# Shaping a helical minibinder against RimM

The target was the ribosome maturation factor RimM from a Marinimicrobia bacterium: MLQDYISIGRITKPHGLKGGLKFFVYNESSIALLNRKKLIVSNKLKKIELRIEELNLKSSSYLIKFFNINDRNDAENYRDFEIYIPRSDLADDGDIFLVDFIECELFFEDKKIGTIVDVVSYSSNNLLKVVSLKNKNHLIPIKKELIKFFDKKNRKLVMQTIEGVLDIC

The starting design was a 76-residue minibinder: GKSLKEIYRNLISYFKRKGGEAADYRANMVQKFLEAGDKVSRKQIEALWLYLYYAAGDADDEAKEALQDFKDYLNQ

The predicted pose of the binder on its target:
């Protein structure tokens, strides 16, 4: 089972009284956790598939809540467990990371929208903060299925969909 | 079903109650569509729905219901 999986981080300690857990990821720019519903946690003795109830990836705090882990004593059982995802999910992401979008030019098809200045998270959704050619700030949702083409070397991100909504703003 | 103006007003109210930078941005976007009225194209209205679906579609049952009302309007 773990031969088809890769470790992307580790649970560090309980957070709060209701089963939350702090964790870190080895690559903080990875989009591997974006919209994920489940993952495997493991140490050398156990491996368990857990369903994600809530995930917070804000820059100052990486917090995860799993279904059926509802108090601090239960959460303590997962201290130092490694977090695994299917290797194929990482390969589908390639080397695309959320931080890699910062300072890229954003395009909808061949139309330049502006420059990405930050990636922010609200609940389970990640948004690109974009400064348009008119110097207006826009918050544009980013999902794997919205990425049409990413040229990391030339700092160009091409997305599909939502064309025209920014013209009103 | 609900009118487009009613759909917009419900979404604006929802996002204003949520508050914060992202919700305020969404409320303002929908407000501009409400103010523009017939000056926006059908494609732009569809793009607004798609934006909101990706930005807020999973938030809670109220958001899901409001976005379903919007989708139902678009399917008329």
């Amino acid at each position: 089972m773990l031969q088809d999986y890769i470790s992307i981080g580790r649970i560090t300690k309980p957070h709060g009284l209701k089963g939350g857990l702090k964790f870190f990821v080895y690559n903080e720019s990875s989009i591997a956790l974006l919209n994920r519903k489940k993952l495997i946690v493991s140490n050398k003795l156990k491996k368990i598939e857990l369903r994600i109830e809530e995930l917070n990836l804000k820059s100052s705090s990486y917090l995860i809540k799993f279904f059926n882990i509802n108090d601090r004593n239960d959460a303590e059982n997962y201290r130092d467990f490694e977090i695994y995802i299917p290797r194929s999910d990482l390969a589908d992401d390639g080397d695309i990371f959320l931080v890699d979008f910062i300072e890229c030019e954003l395009f909808f098809e061949d139309k330049k929208i502006g420059t990405i200045v930050d990636v922010v998270s609200y609940s389970s959704n990640n948004l690109l903060k974009v400064v348009s050619l008119k110097n207006k700030n826009h918050l544009i949702p980013i999902k794997k299925e919205l990425i049409k083409f990413f040229d990391k070397k030339n700092r160009k991100l091409v997305m599909q969909t939502i064309e025209g909504v920014l013209d009103i703003c | 079903g609900k009118s487009l103006k009613e759909i917009y007003r419900n979404l604006i109210s929802y996002f204003k109650r949520k508050g914060g930078e992202a919700a305020d941005y969404r409320a303002n976007m929908v407000q501009k569509f409400l103010e523009a009225g017939d000056k926006v194209s059908r494609k732009q209205i569809e793009a607004l729905w798609l934006y909101l679906y990706y930005a807020a579609g999973d938030a809670d049952d109220e958001a899901k219901e409001a976005l379903q009302d919007f989708k139902d309007y678009l399917n008329q």

The site on RimM combined strand residues, including Tyr122, Lys129 and His138 to Pro141, with helical residues such as Glu145, Leu146, Val165 and Ile168. The binder met this surface with its second and third helices. Every structure and binding effect described here was a model prediction, so experiments might tell a different story.

Each design made a single substitution in the current lead, the best design up to that point, and was compared with it.

## The Ile162 and Ile168 patch

Changing Ala47 to Met left predicted affinity about the same. This third-helix residue lay against the target's Ile162 as either side chain, while the binder's Gln44 lost touch with Ile168. The longer side chain apparently fitted but found no new partner.

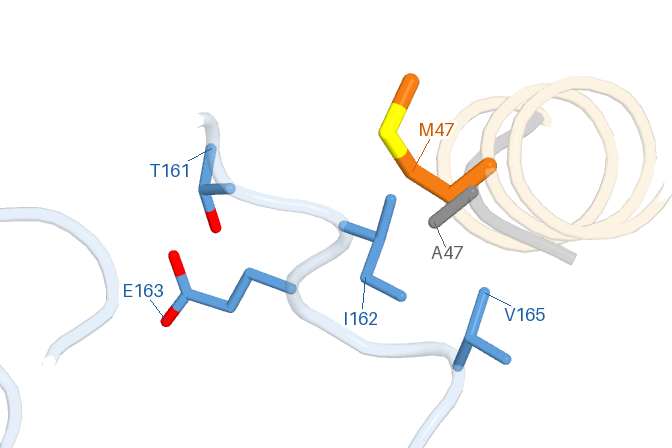
Ala47 to Met near target Thr161, Ile162, Glu163 and Val165, with the old side chain in gray, the new one in orange and target residues in blue. These views use one predicted model apiece and draw its polar contacts as dashes; the description keeps to bonds found in a majority of the models.

Lys32 to Arg, in the second helix, also made little difference to predicted binding. Lysine had rested on the target's Ile168, whereas arginine only grazed Ile168 and Cys169, and the binder's Leu50 picked up Ile162. The starting design remained the current lead.

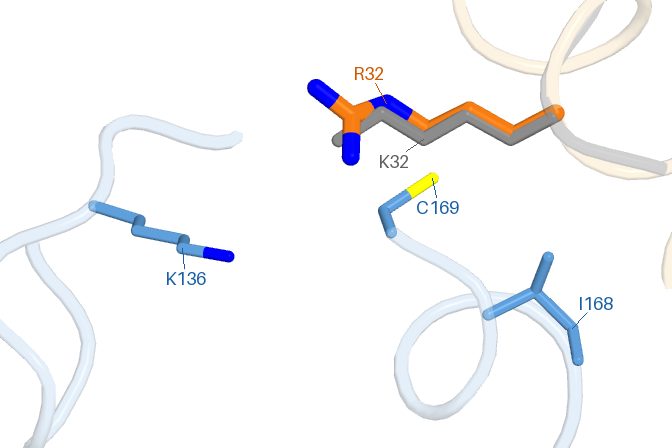
Lys32 to Arg beside target Lys136, Ile168 and Cys169.

## The strand face and its margins

With Glu21 changed to Gly, predicted affinity fell. This second-helix glutamate had formed a salt bridge with the target's Lys129, hydrogen-bonded to Tyr122 and leaned on Leu139. The variant could not be placed reliably on the target. Glycine offers none of those interactions and tends to loosen helices, so either effect could have been responsible.

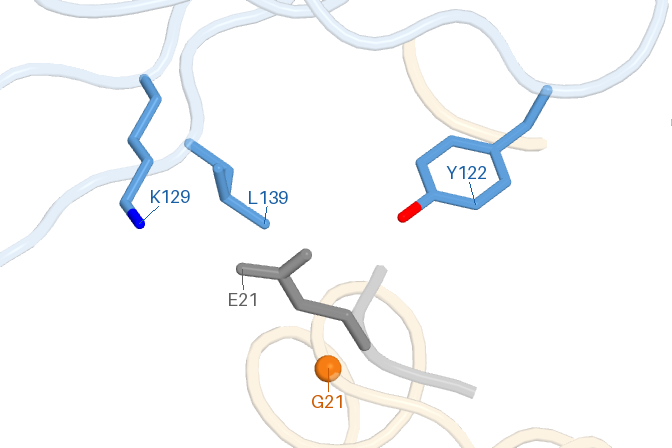
Glu21 to Gly with target Tyr122, Lys129 and Leu139.

Tyr51 to Pro gave a poorer predicted binder. From the third helix, the tyrosine had hydrogen-bonded to the backbone of the target's Leu139 and covered Leu139, Pro141 and Ile162. No dependable complex emerged with proline, which removed both ring and hydroxyl and probably distorted the helix too.

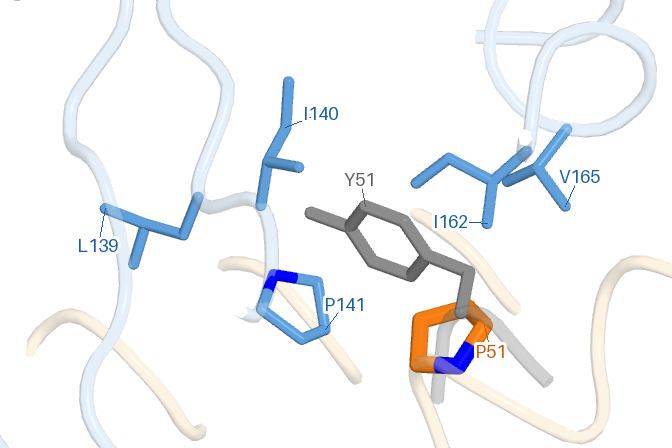
Tyr51 to Pro near target Leu139, Ile140, Pro141, Ile162 and Val165.

Next door, Leu50 to Met was expected neither to help nor to hurt. Leucine had only brushed the target's Thr161, and methionine brushed Ile162 instead, while the binder's Glu21 slipped off Leu139. The position seemed too peripheral for this hydrophobic swap to matter.

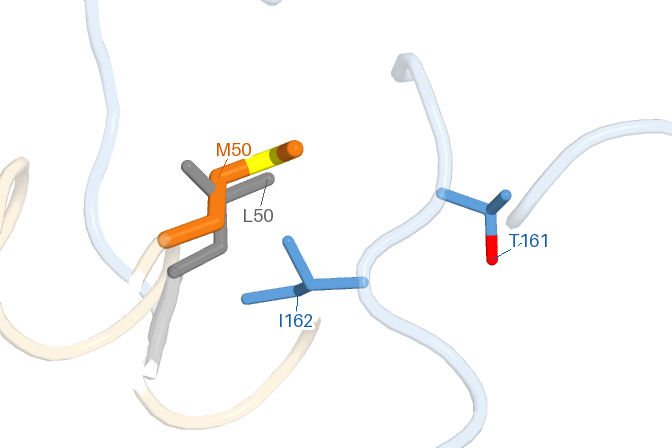
Leu50 to Met beside target Thr161 and Ile162.

## Around Pro141

Predicted binding was much weaker after Ala55 to Ile. The alanine, at the end of the third helix, had sat against the target's Pro141 while its backbone hydrogen-bonded to Asn125. The isoleucine variant had no trustworthy bound structure. Such a close backbone approach probably left no room for a branched side chain.

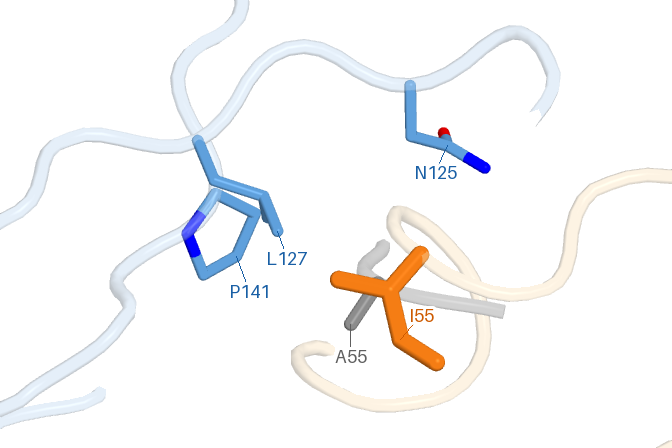
Ala55 to Ile with target Asn125, Leu127 and Pro141.

Tyr54 to His left predicted affinity essentially unchanged. Tyrosine had spread over the target's Pro141, Lys143, Glu145 and Leu146, and histidine kept all but Lys143. A smaller, more polar ring evidently served about as well here, but the current lead stayed as it was.

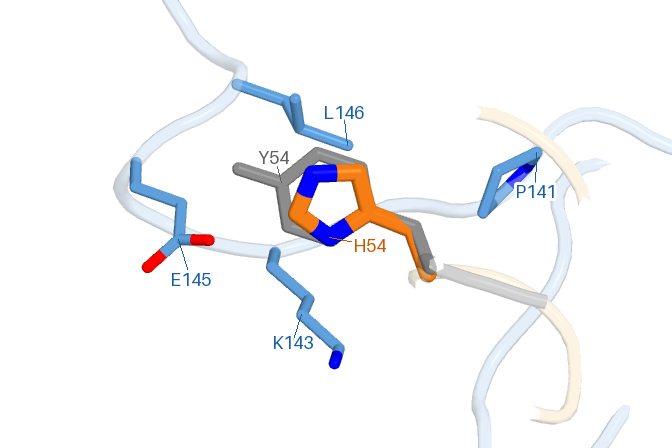
Tyr54 to His against target Pro141, Lys143, Glu145 and Leu146.

## His138 and Leu139

Tyr25 to Leu was expected to hurt binding. This second-helix tyrosine had hydrogen-bonded to the target's His138 and nestled against both His138 and Leu139. The leucine variant's placement was uncertain. Leucine is hydrophobic but has neither a flat ring nor a hydroxyl, and either loss might have mattered.

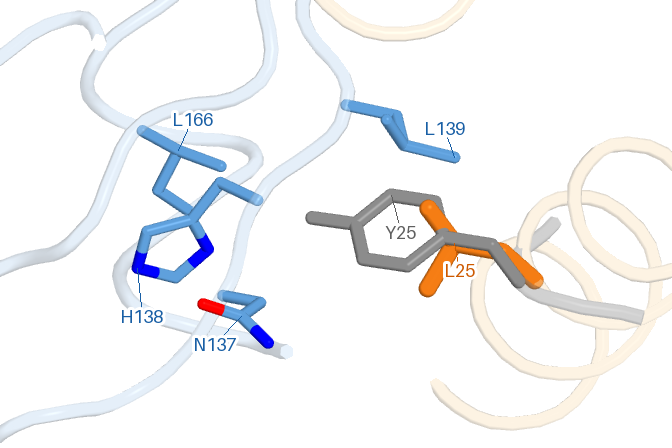
Tyr25 to Leu near target Asn137, His138, Leu139 and Leu166.

Tyr25 to Phe made a far poorer predicted binder. Again there was no reliable complex to inspect. Phenylalanine differs from tyrosine only by the hydroxyl, which pointed to the hydrogen bond with the target's His138 as important. The contacts did not explain why it fared worse than leucine.

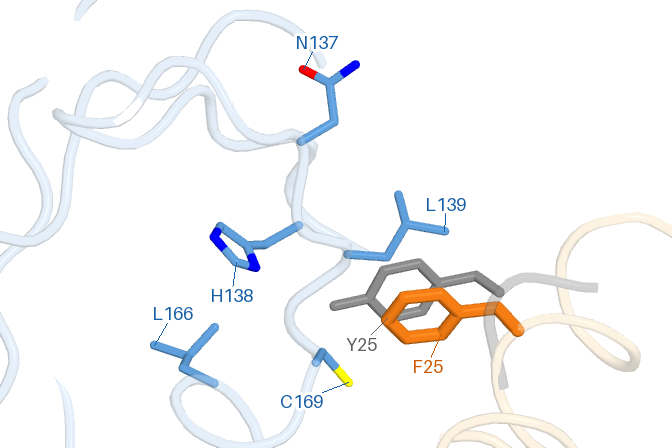
Tyr25 to Phe near target Asn137, His138, Leu139, Leu166 and Cys169.

## Val165, Tyr122 and Ile168

When Met29 was changed to Leu, predicted affinity rose sharply. Methionine had reached from the second helix to the target's Val165 and Cys169, while leucine touched Val165 alone. The binder's Ala47 and Tyr51 also closed onto Val165, as Val40 and Gln44 left Ile168 and Tyr51 left Ile162. The shorter, less flexible side chain may have let the helices settle more snugly around the valine. This design became the current lead.

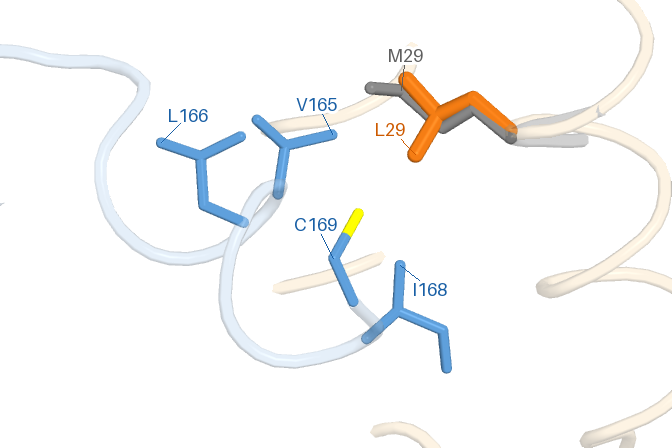
Met29 to Leu with target Val165, Leu166, Ile168 and Cys169.

Ala22 to Trp sent predicted affinity steeply down. The alanine, early in the second helix, had lain directly against the target's Tyr122. With tryptophan there was no convincing bound arrangement, most likely because the large indole could not fit where a methyl group had sufficed.

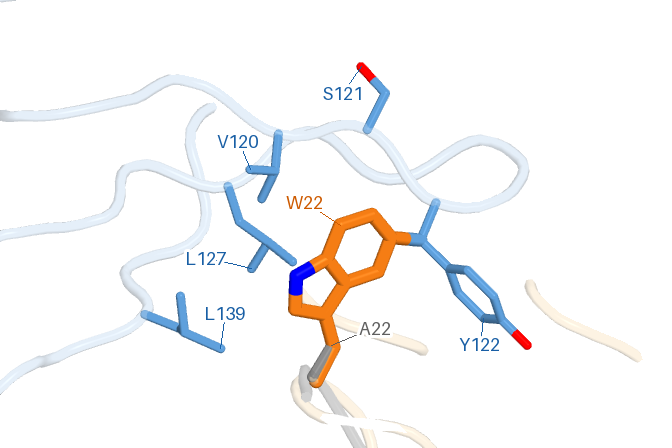
Ala22 to Trp beside target Val120, Ser121, Tyr122, Leu127 and Leu139.

Predicted binding was weaker with Phe33 changed to Ser. The phenylalanine, also in the second helix, had covered the target's Val165 and Ile168, but serine reached only Ile168. The binder's Lys32 let go of Ile168, while Gln44 regained it and Tyr51 regained Ile162. Those shifts apparently could not make up for a small polar residue facing a greasy patch.

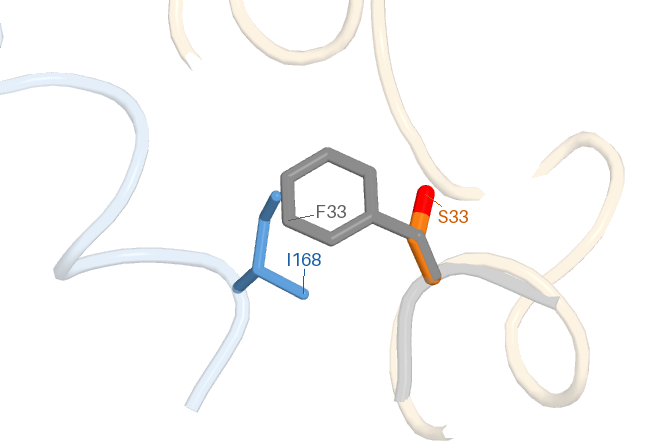
Phe33 to Ser near target Ile168, with the old binder superimposed on the new pose.

## Helix positions outside the main contact

Trp49 to Tyr produced a far better predicted binder. Neither side chain at this third-helix position made steady contact with RimM. Elsewhere, the binder's Lys32 gained the target's Cys169 and Tyr51 gained Ile140, while Leu29 lost Val165. These shifts did not account for the size of the gain, though the smaller ring may have changed how the binder's own helices sat together. The design, carrying Leu29 and Tyr49, became the current lead.

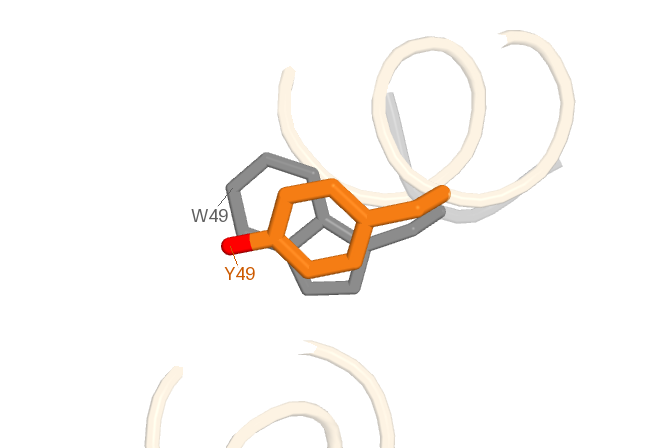
Trp49 to Tyr, with no target residue near enough to be shown.

Ala36 to Met was expected to hurt binding badly. Alanine, late in the second helix, had made no lasting target contact, and methionine merely skimmed the target's Ile168. The binder's Lys32 lost Cys169 and Tyr51 lost Ile140, while Leu29 returned to Val165. The added bulk may have disturbed the binder's own packing, but the contacts left the cause unclear.

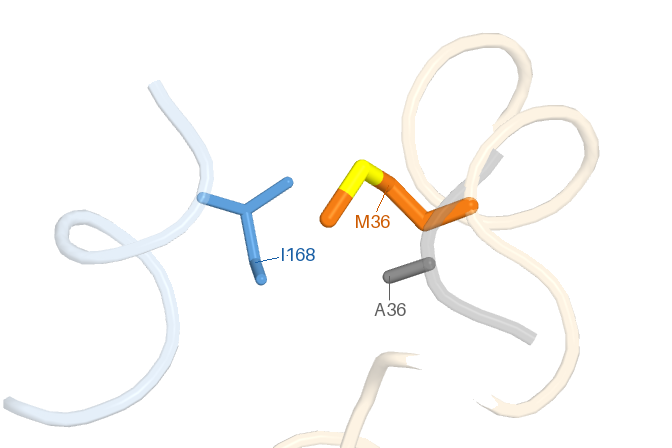
Ala36 to Met beside target Ile168.

## The stretch from His138 to Tyr122

With Tyr25 changed to Trp, predicted binding was much weaker. The tyrosine had still been hydrogen-bonded to the target's His138 and pressed against His138 and Leu139, and the variant gave no credible complex. Tryptophan can donate a hydrogen bond, but from a different point on a larger ring. Together with leucine and phenylalanine, it suggested that this spot needed a hydroxyl held just where tyrosine holds it.

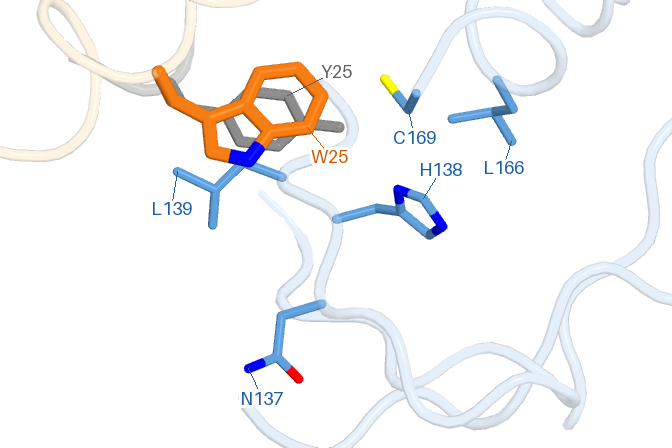
Tyr25 to Trp near target Asn137, His138, Leu139, Leu166 and Cys169.

Predicted affinity rose with Arg26 to Met. The arginine, in the second helix, had no steady partner on RimM, whereas methionine settled against the target's Tyr122. The binder's Phe15, Ala23 and Ala56 joined it there, although Glu21 lost Leu139, Lys32 lost Cys169 and Tyr51 lost Ile140. Replacing a charge with a flexible nonpolar chain plausibly completed a hydrophobic cradle for the ring. This design became the current lead, keeping Leu29 and Tyr49.

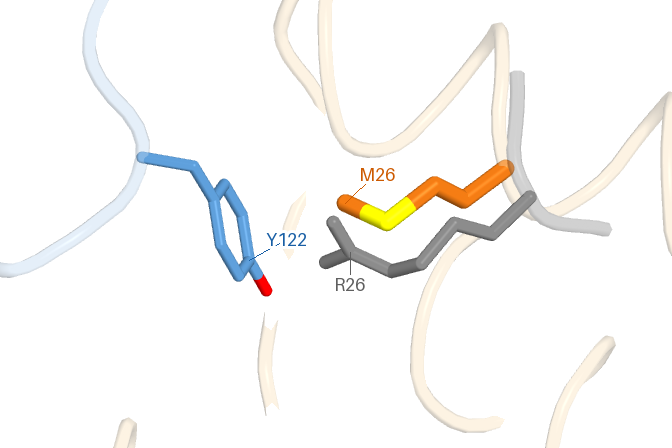
Arg26 to Met against target Tyr122.

Lys18 to Gly gave a poorer predicted binder. At the end of the first helix, lysine had only just reached the target's Tyr122, and glycine made no lasting contact. The binder's Ala23 also came off Tyr122, and Leu48 came off Val165. Since the direct contact had been so light, added flexibility near the turn was a plausible cause.

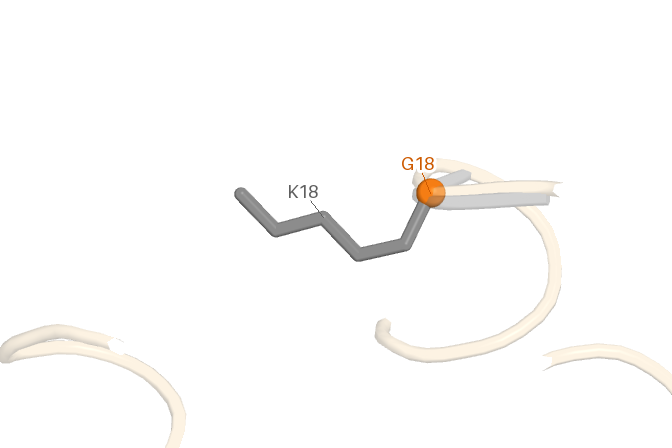
Lys18 to Gly, with the old binder superimposed on the new pose and no target residue close enough to appear.

## The assembled interface

The best design combined Arg26 to Met, Met29 to Leu and Trp49 to Tyr. It was a far better predicted binder than the starting design, and its interface was modelled with confidence.

Its sequence was: GKSLKEIYRNLISYFKRKGGEAADYMANLVQKFLEAGDKVSRKQIEALYLYLYYAAGDADDEAKEALQDFKDYLNQ

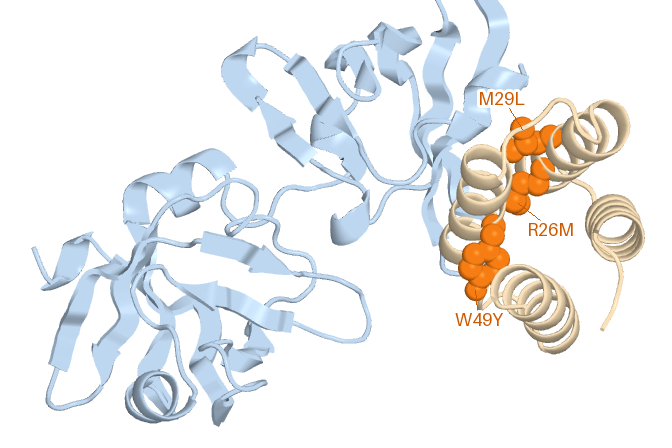
The final complex, with the target in pale blue, the binder in pale orange and side chains that differ from the start as orange spheres.

Along the target's strands, the predictions favored precise polar partners: binder Tyr25 hydrogen-bonded to His138, Tyr51 to the backbone of Leu139, and Glu21 paired with Lys129. Around the target's Val165 and Ile168 they favored hydrophobic side chains, notably Leu29 and Phe33. The target's Tyr122 was best served by a nonpolar cradle that included binder Met26, Phe15 and a small residue at 22.

Binder position 55 likewise seemed to need a small side chain against the target's Pro141. Positions 32, 47, 50 and 54 tolerated the alternatives tried, while tyrosine was preferred to tryptophan at 49 despite lying off the interface. The predictions argued against bulk at binder positions 22, 36 and 55, glycine at 18 or 21, serine at 33, proline at 51, and every tested replacement for Tyr25.